# Antibody Fv variants against a Ruminococcus immunity protein 30 domain-containing protein

The target is an immunity protein 30 domain-containing protein from Ruminococcus, possibly a single domain of it.

Target sequence: MDTLLEKLESLVGSDDFEYDSEDIISEMEAEGAGFEIVEALLGIMERHPLADFGMPGAMVHFIERFYPQFVPLLIDSVKRAPSLHTVWMLNRCINGASDKSELLSVLEGVINNENADNAVRDNAKEFFEYQSGSVN

Starting Fv, numbered sequentially along each chain: VH: QVQLVQSGAEVKKPGASVKVSCKGSGYNFLVTVIHWVRQAPGQRLEWIGEIKPLFLKTRYNQKFKGRVTLTVDISASTAYMELSSLRSEDTAVYYCARSKDLTRDFDIWGQGTLVTVSS VL: DVVMTQSPLSLPVTPGEPASISCRSSQSLLETWLYIALNWYLQKPGQSPQLLIYGASERASGVPDRFSGSGSGTDFTLKISRVEAEDVGVYYCMQHLQLPLTFGQGTKVEIK

Predicted structure:
Amino acid sequence: MDTLLEKLESLVGSDDFEYDSEDIISEMEAEGAGFEIVEALLGIMERHPLADFGMPGAMVHFIERFYPQFVPLLIDSVKRAPSLHTVWMLNRCINGASDKSELLSVLEGVINNENADNAVRDNAKEFFEYQSGSVN
Amino acid sequence: QVQLVQSGAEVKKPGASVKVSCKGSGYNFLVTVIHWVRQAPGQRLEWIGEIKPLFLKTRYNQKFKGRVTLTVDISASTAYMELSSLRSEDTAVYYCARSKDLTRDFDIWGQGTLVTVSS
Amino acid sequence: DVVMTQSPLSLPVTPGEPASISCRSSQSLLETWLYIALNWYLQKPGQSPQLLIYGASERASGVPDRFSGSGSGTDFTLKISRVEAEDVGVYYCMQHLQLPLTFGQGTKVEIK
Repeated sequence: MDTLLEKLESLVGSDDFEYDSEDIISEMEAEGAGFEIVEALLGIMERHPLADFGMPGAMVHFIERFYPQFVPLLIDSVKRAPSLHTVWMLNRCINGASDKSELLSVLEGVINNENADNAVRDNAKEFFEYQSGSVN
Repeated sequence: QVQLVQSGAEVKKPGASVKVSCKGSGYNFLVTVIHWVRQAPGQRLEWIGEIKPLFLKTRYNQKFKGRVTLTVDISASTAYMELSSLRSEDTAVYYCARSKDLTRDFDIWGQGTLVTVSS
Repeated sequence: DVVMTQSPLSLPVTPGEPASISCRSSQSLLETWLYIALNWYLQKPGQSPQLLIYGASERASGVPDRFSGSGSGTDFTLKISRVEAEDVGVYYCMQHLQLPLTFGQGTKVEIK
């Protein structure tokens, strides 16, 4: 399992990552990977805050199958080391939540996180304004 | 205030290329995705592809791969679509549209650019 | 490609009355945790398309509450509770679960 996670991370940023990550995630699933690798996958996104992992990509699809159990881990990840992809995953959780207030507060915290990349902060701002402006 | 403004109409001959521009204003160009969609006369909307300015990541409808190139000029907040080897069936209105990073909800559209391909 | 099929293709309406548009996909548009990759757009005469509904049921910013979307899996509906003159145009559904992104044929709504 650790070997597959290392292989996956080594491919981040490659032109074929979206395709290659599908193969690696499928191999992890075939070896019985479950909820226990969610933090490791989030950790990859944390270390590559500007990377595009897909639309949403195999990593996100794997993690999101553990809804709602992955949400506290995602919140911790975004607070610790926000990234473009995990901020987008947070926005997806806001769309699905009956009570959006905690998730919106986390998203707002990214806007104000001076240690986060400016592109991540701007992305969080766009999502926050979208989610706040949709109140009718 | 948030808008996409496209270049003007073009008339082209078969075999030529066309390059349509799409200038964004009023938002952070880097954290959005620009999509290109066309509408031939009497036909449905057809997605051509998308470009994310950060890292210049592109995704194409395979129908157009090999003939279409999506590019951006980040300093000018402008996206470009170039379509080569034009045919009469490429006659259409070409739209750019933006979405917030990866959501694919096209919330702002350009005004459209008519490209006419005739001999 | 995911095929999107709308019905009816033409919908003459009387102002003040309800209207309903159906959209069907050739495969489920449900992602793994209840997100539905289905949007609705309106193209008014002479204008670019505009986003009405995202996620099958969420109204875009500024869209009146007379517009509502529903459905799951492969069957989706856009409803207008009381049609107004400004609602005329062509309505398109779009899926964004798989590349290429694909649109329905359009439903032309016009006043009788």

All structures and binding outcomes here come from prediction, and none has been measured.

Trial 1. Heavy-chain D101Y replaces a CDR-H3 aspartate that only grazes target L84, W88, N123 and F127. Predicted affinity rises over the starting design, and the variant becomes the reference, the best design so far and the base for further substitutions. The tyrosine packs against target L84 and N123 and hydrogen-bonds to H85, although heavy-chain R59 loses its salt bridge to target D52. A large ring probably fills this partly nonpolar patch better than a short, charged side chain.

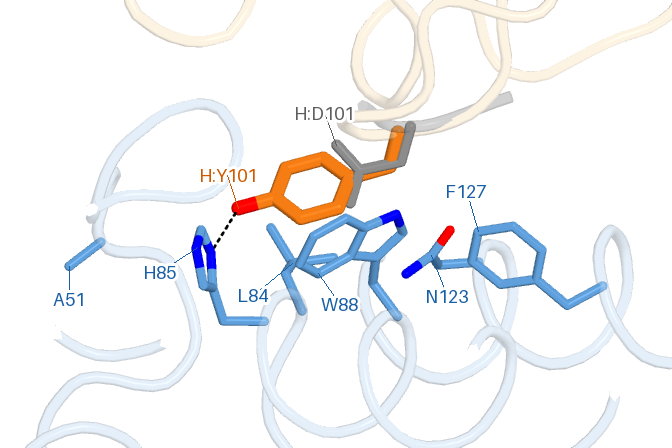
Heavy-chain D101Y near target L84, H85, W88, N123 and F127, with the old side chain gray, the new one orange and target residues blue. The close-ups each come from a single predicted structure, whose polar contacts are dashed; the text goes by what most predictions agree on, which may be fewer bonds.

Trial 2. Heavy-chain R98F changes a CDR-H3 arginine that forms a salt bridge with target E126. Predicted affinity is about the same, so the reference stays. The phenylalanine finds no lasting contact, and heavy-chain Y101 loses its hydrogen bond to target H85. Neither polar interaction seems to add much here, perhaps because water can satisfy the same groups.

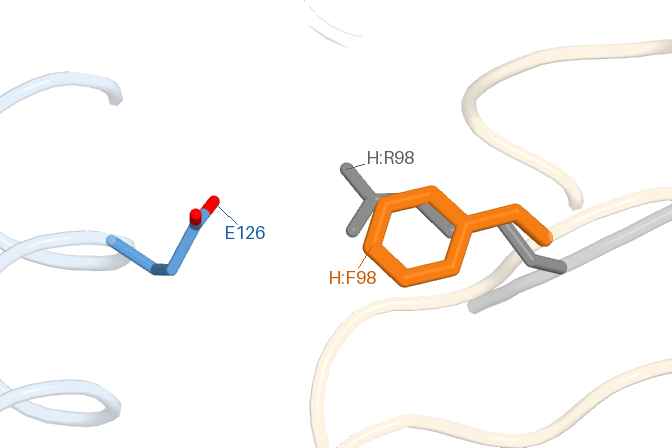
Heavy-chain R98F beside target E126.

Trial 3. Heavy-chain K52R alters a CDR-H2 lysine that makes a salt bridge with target D52 and rests against M55. The variant is predicted to bind better and becomes the reference. Arginine keeps both interactions, while heavy-chain F55 loses contact with target L50. Its broad, flat charged group may fit the site well, but the contacts do not explain the gain.

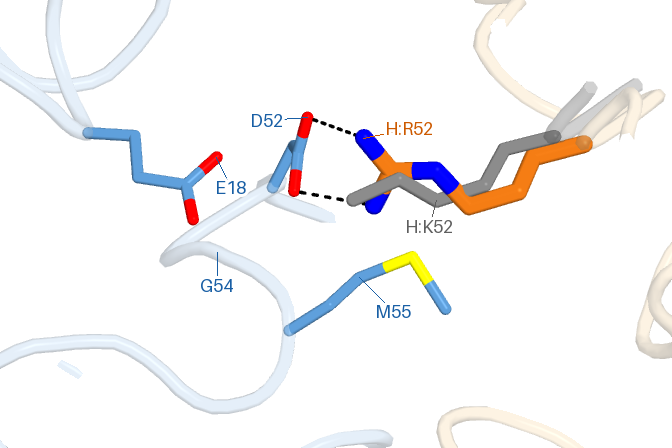
Heavy-chain K52R with target E18, D52, G54 and M55.

Trial 4. Heavy-chain K57H replaces another CDR-H2 lysine salt-bridged to target D52. Predicted affinity falls, and the lysine is kept. Histidine hydrogen-bonds to and packs against target D52. Elsewhere, heavy-chain F55 regains target L50 and heavy-chain Y101 loses its packing against target H85. A mostly neutral histidine is probably a poorer partner for the aspartate than a charged lysine.

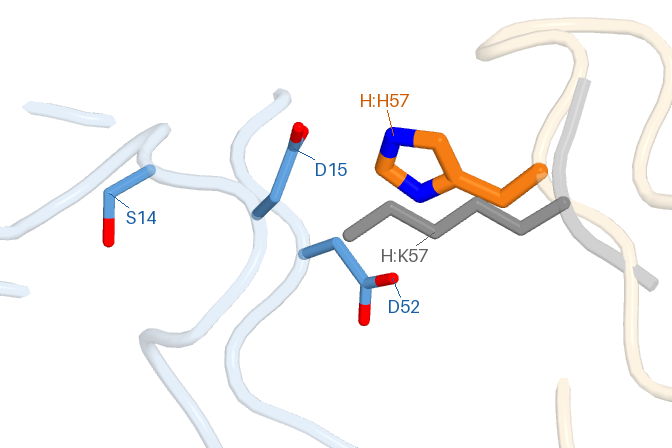
Heavy-chain K57H with target S14, D15 and D52.

Trial 5. Heavy-chain F55N exchanges a CDR-H2 ring lying against target A51 and D52 for a small amide. Predicted affinity hardly moves, and the reference stands. The asparagine hydrogen-bonds to target D52, and heavy-chain V31 gains contact with target N123. However, heavy-chain K57 loses its salt bridge and heavy-chain Y101 lets go of target H85, so gains and losses may cancel.

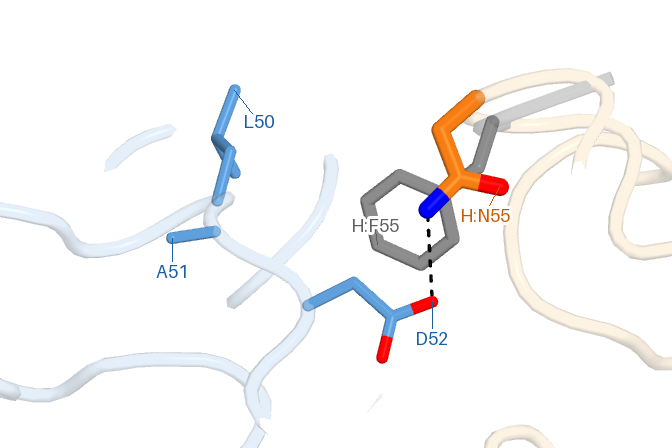
Heavy-chain F55N with target L50, A51 and D52.

Trial 6. Light-chain E58Y replaces a CDR-L2 glutamate that just brushes target N95. The substitution is computed to be favorable and enters the reference. Both the new tyrosine and light-chain Y54, a framework residue, now pack against target N95. The ring likely offers a broader contact surface than glutamate without the cost of partly burying a charge.

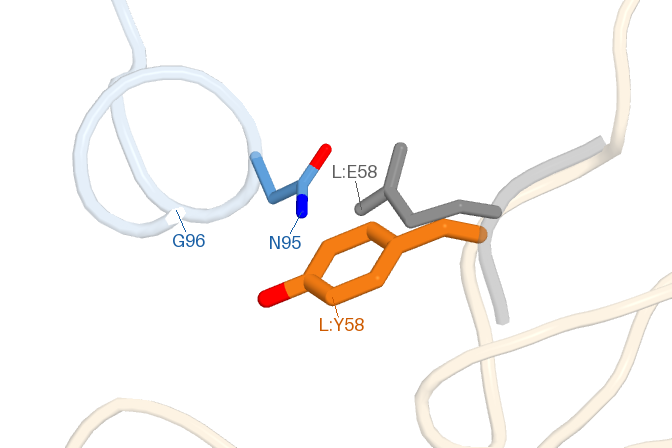
Light-chain E58Y with target N95 and G96.

Trial 7. Light-chain T32S removes a methyl group from a CDR-L1 residue that contacts target H61 and E64 and hydrogen-bonds to the latter. Predicted affinity is essentially unchanged, and threonine stays. Serine retains the bond and the packing with target E64, while light-chain L34 loses contact with target E64 and F70. The shared hydroxyl may matter more than the methyl.

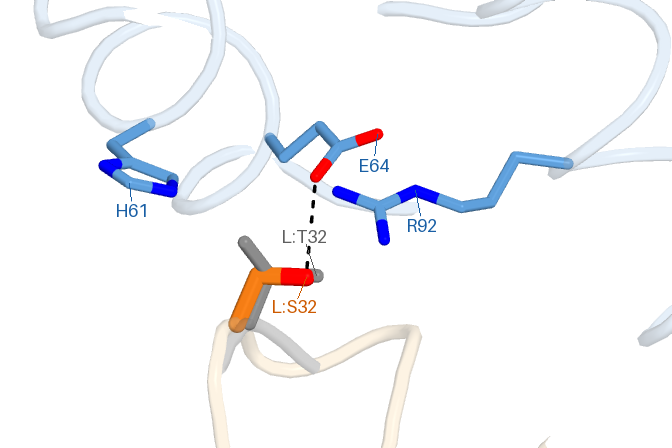
Light-chain T32S with target H61, E64 and R92.

Trial 8. Heavy-chain K100I and light-chain W33P are made together. The CDR-H3 lysine lies against target E126, F127 and Y130, while the CDR-L1 tryptophan contacts target R65 and Y67 and hydrogen-bonds to the R65 backbone. Predicted affinity increases, and both substitutions join the reference. Isoleucine keeps the lysine's partners, whereas proline only skims the target. Heavy-chain L54, Y101 and T103 gain packing against target L84, F127 and W88 respectively, and heavy-chain L102 loses target H85. Isoleucine may suit the aromatic surface and proline may stiffen its loop, but their contributions cannot be separated.

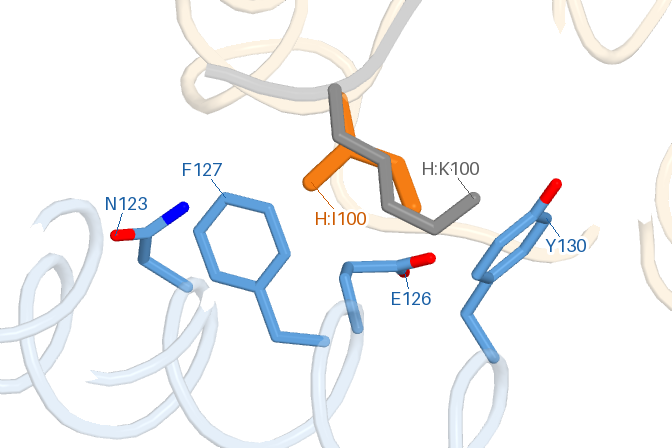
Heavy-chain K100I with target N123, E126, F127 and Y130.

Trial 9. Heavy-chain F55N is paired with light-chain Y35M in CDR-L1. The phenylalanine touches target A51 and D52, and the tyrosine rests on target R92. The pair is predicted to bind about as well as the reference and is not kept. Methionine maintains the contact with target R92, but asparagine scarcely reaches D52. Heavy-chain R52 and L54 lose packing against target M55 and L84, and light-chain E31 loses a hydrogen bond to target H61. These contacts appear dispensable in this combination.

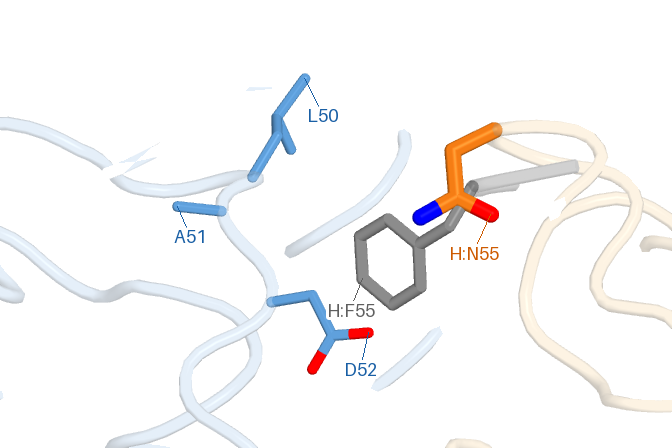
Heavy-chain F55N near target L50, A51 and D52.

Trial 10. Heavy-chain R52K and F55N change two CDR-H2 residues, the arginine engaging target D52 and M55 and the phenylalanine covering target A51 and D52. Predicted affinity stays level, and neither is carried forward. Lysine preserves the salt bridge and packing, and asparagine hydrogen-bonds to target D52. Target H85 now contacts heavy-chain L102 in place of Y101. Either positive residue seems to serve at heavy-chain position 52 in this setting.

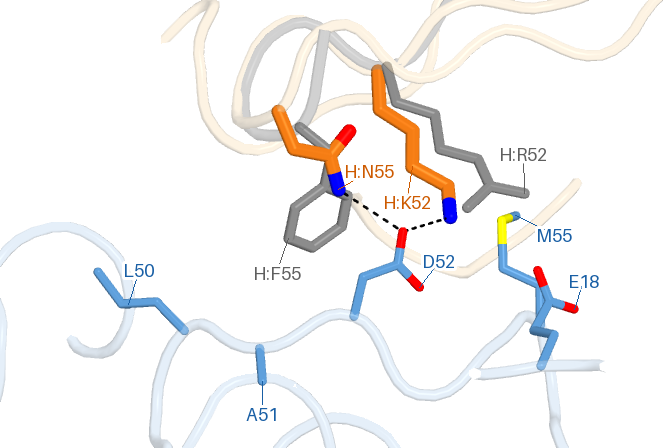
Heavy-chain R52K and F55N with target E18, L50, A51, D52 and M55.

Trial 11. Light-chain Y35M alone replaces the ring resting on target R92. The substitution is computed to be roughly neutral, so the reference keeps tyrosine. Methionine packs against the same arginine, and no other contacts shift. The position probably needs packing surface more than an aromatic ring or hydroxyl.

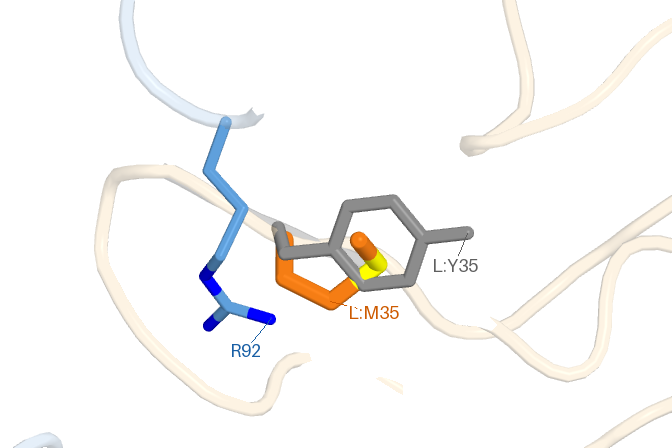
Light-chain Y35M beside target R92.

Trial 12. Heavy-chain V33I lengthens a CDR-H1 valine that has no consistent target contact. There is little change in predicted affinity, and valine remains. Isoleucine comes just within reach of target M55, while heavy-chain L54, I100 and T103 lose contact with target L84, Y130 and W88 respectively. The extra carbon apparently adds little useful packing.

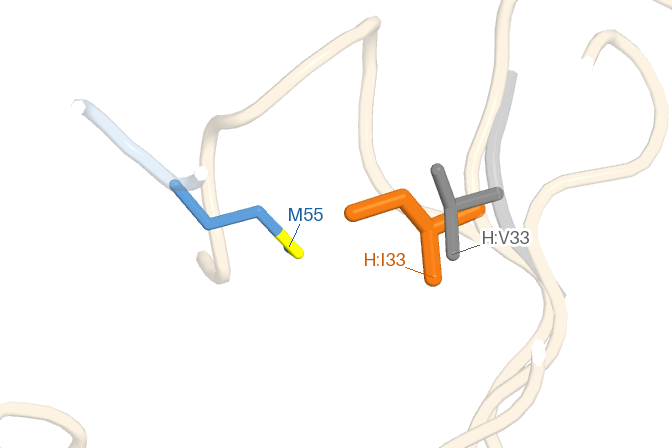
Heavy-chain V33I beside target M55.

Trial 13. Heavy-chain V33I and R52K together alter the valine that stays clear of the target and the arginine that engages target D52 and M55. Predicted affinity is similar to that of the reference, which is retained. Isoleucine now packs against target M55, while lysine keeps only the salt bridge. Among other shifts, the heavy-chain L102 backbone gains a hydrogen bond to target W88, and heavy-chain Y101 loses its bond to target H85. Contacts seem to be redistributed without net benefit.

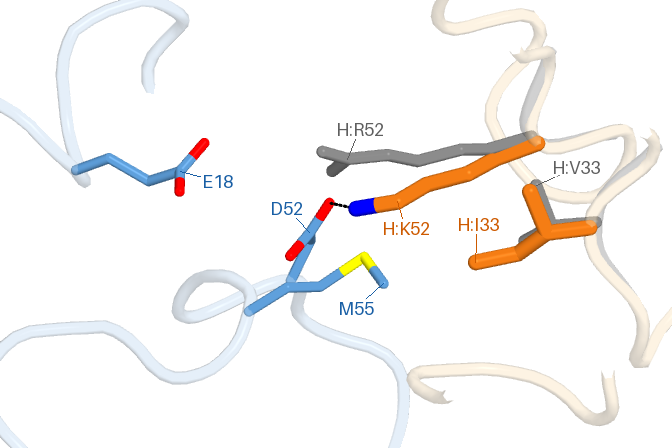
Heavy-chain R52K and V33I with target E18, D52 and M55.

Trial 14. Heavy-chain V33I and F55N change the same noncontacting valine and the ring against target A51 and D52. The combination is computed to make no clear difference and is set aside. Isoleucine meets target M55, while asparagine only grazes D52. The backbones of heavy-chain N28 and L102 gain hydrogen bonds to target E126 and W88, but heavy-chain L54 and Y101 lose target L84 and H85. This is plausibly an even trade.

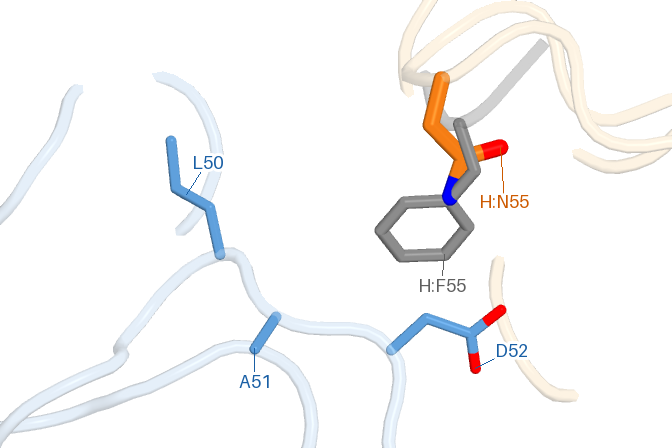
Heavy-chain F55N alongside target L50, A51 and D52.

Trial 15. Heavy-chain R98H is combined with light-chain E31H. The arginine pairs with target E126, while the CDR-L1 glutamate forms a salt bridge with target R92, packs against P56 and H61, and hydrogen-bonds to H61. Predicted affinity is lower, and neither is kept. Heavy-chain H98 hydrogen-bonds to target E126, and light-chain H31 retains only the packing against target H61. Both salt bridges are gone, and several other contacts shift. The tolerance for heavy-chain R98F in trial 2 suggests that losing the glutamate costs more, though neither histidine is tested alone.

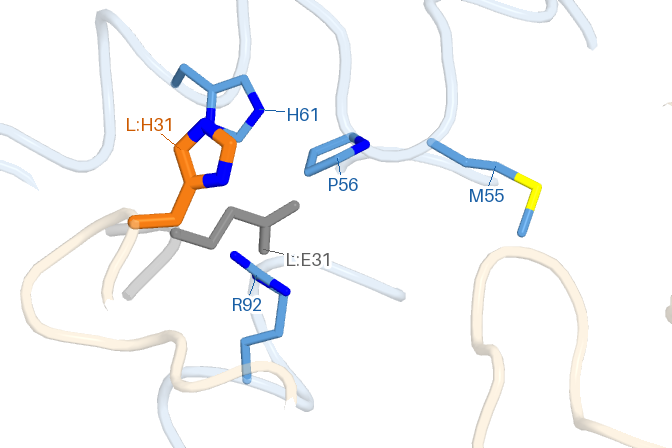
Light-chain E31H with target M55, P56, H61 and R92.

The best design overall is the reference from trial 8, carrying heavy-chain K52R, K100I and D101Y with light-chain W33P and E58Y. It is predicted to bind far better than the starting design, and its interface is modelled with confidence.

Final sequence: VH: QVQLVQSGAEVKKPGASVKVSCKGSGYNFLVTVIHWVRQAPGQRLEWIGEIRPLFLKTRYNQKFKGRVTLTVDISASTAYMELSSLRSEDTAVYYCARSIYLTRDFDIWGQGTLVTVSS VL: DVVMTQSPLSLPVTPGEPASISCRSSQSLLETPLYIALNWYLQKPGQSPQLLIYGASYRASGVPDRFSGSGSGTDFTLKISRVEAEDVGVYYCMQHLQLPLTFGQGTKVEIK

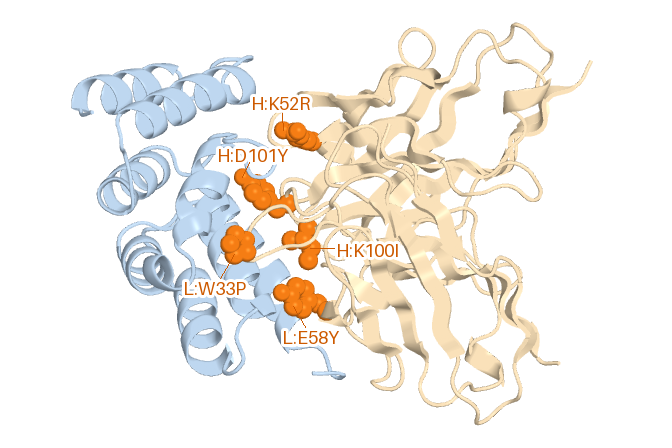
The final complex, with the target pale blue, the binder pale orange and side chains that differ from the start as orange spheres.

Against this target, the predictions favor a CDR-H3 that lays uncharged side chains across target L84, H85, W88, F127 and Y130. Heavy-chain I100, Y101, L102 and T103 cover this patch, with the clearest support for tyrosine over aspartate at 101. Heavy-chain I100 and light-chain P33 are supported only as a pair. Light-chain Y54 and Y58 extend the aromatic packing to target N95.

Around this patch, the predictions favor complementary charges: heavy-chain R52 and K57 facing target D52, and probably light-chain E31 facing target R92. Arginine is preferred at heavy-chain 52 as a single substitution, although lysine is tolerated in combinations. Heavy-chain V33I, F55N and R98F and light-chain T32S and Y35M leave predicted affinity about level. The choices to avoid are the original acidic residues at heavy-chain 101 and light-chain 58, histidine at heavy-chain 57, and the pair of histidines at heavy-chain 98 and light-chain 31.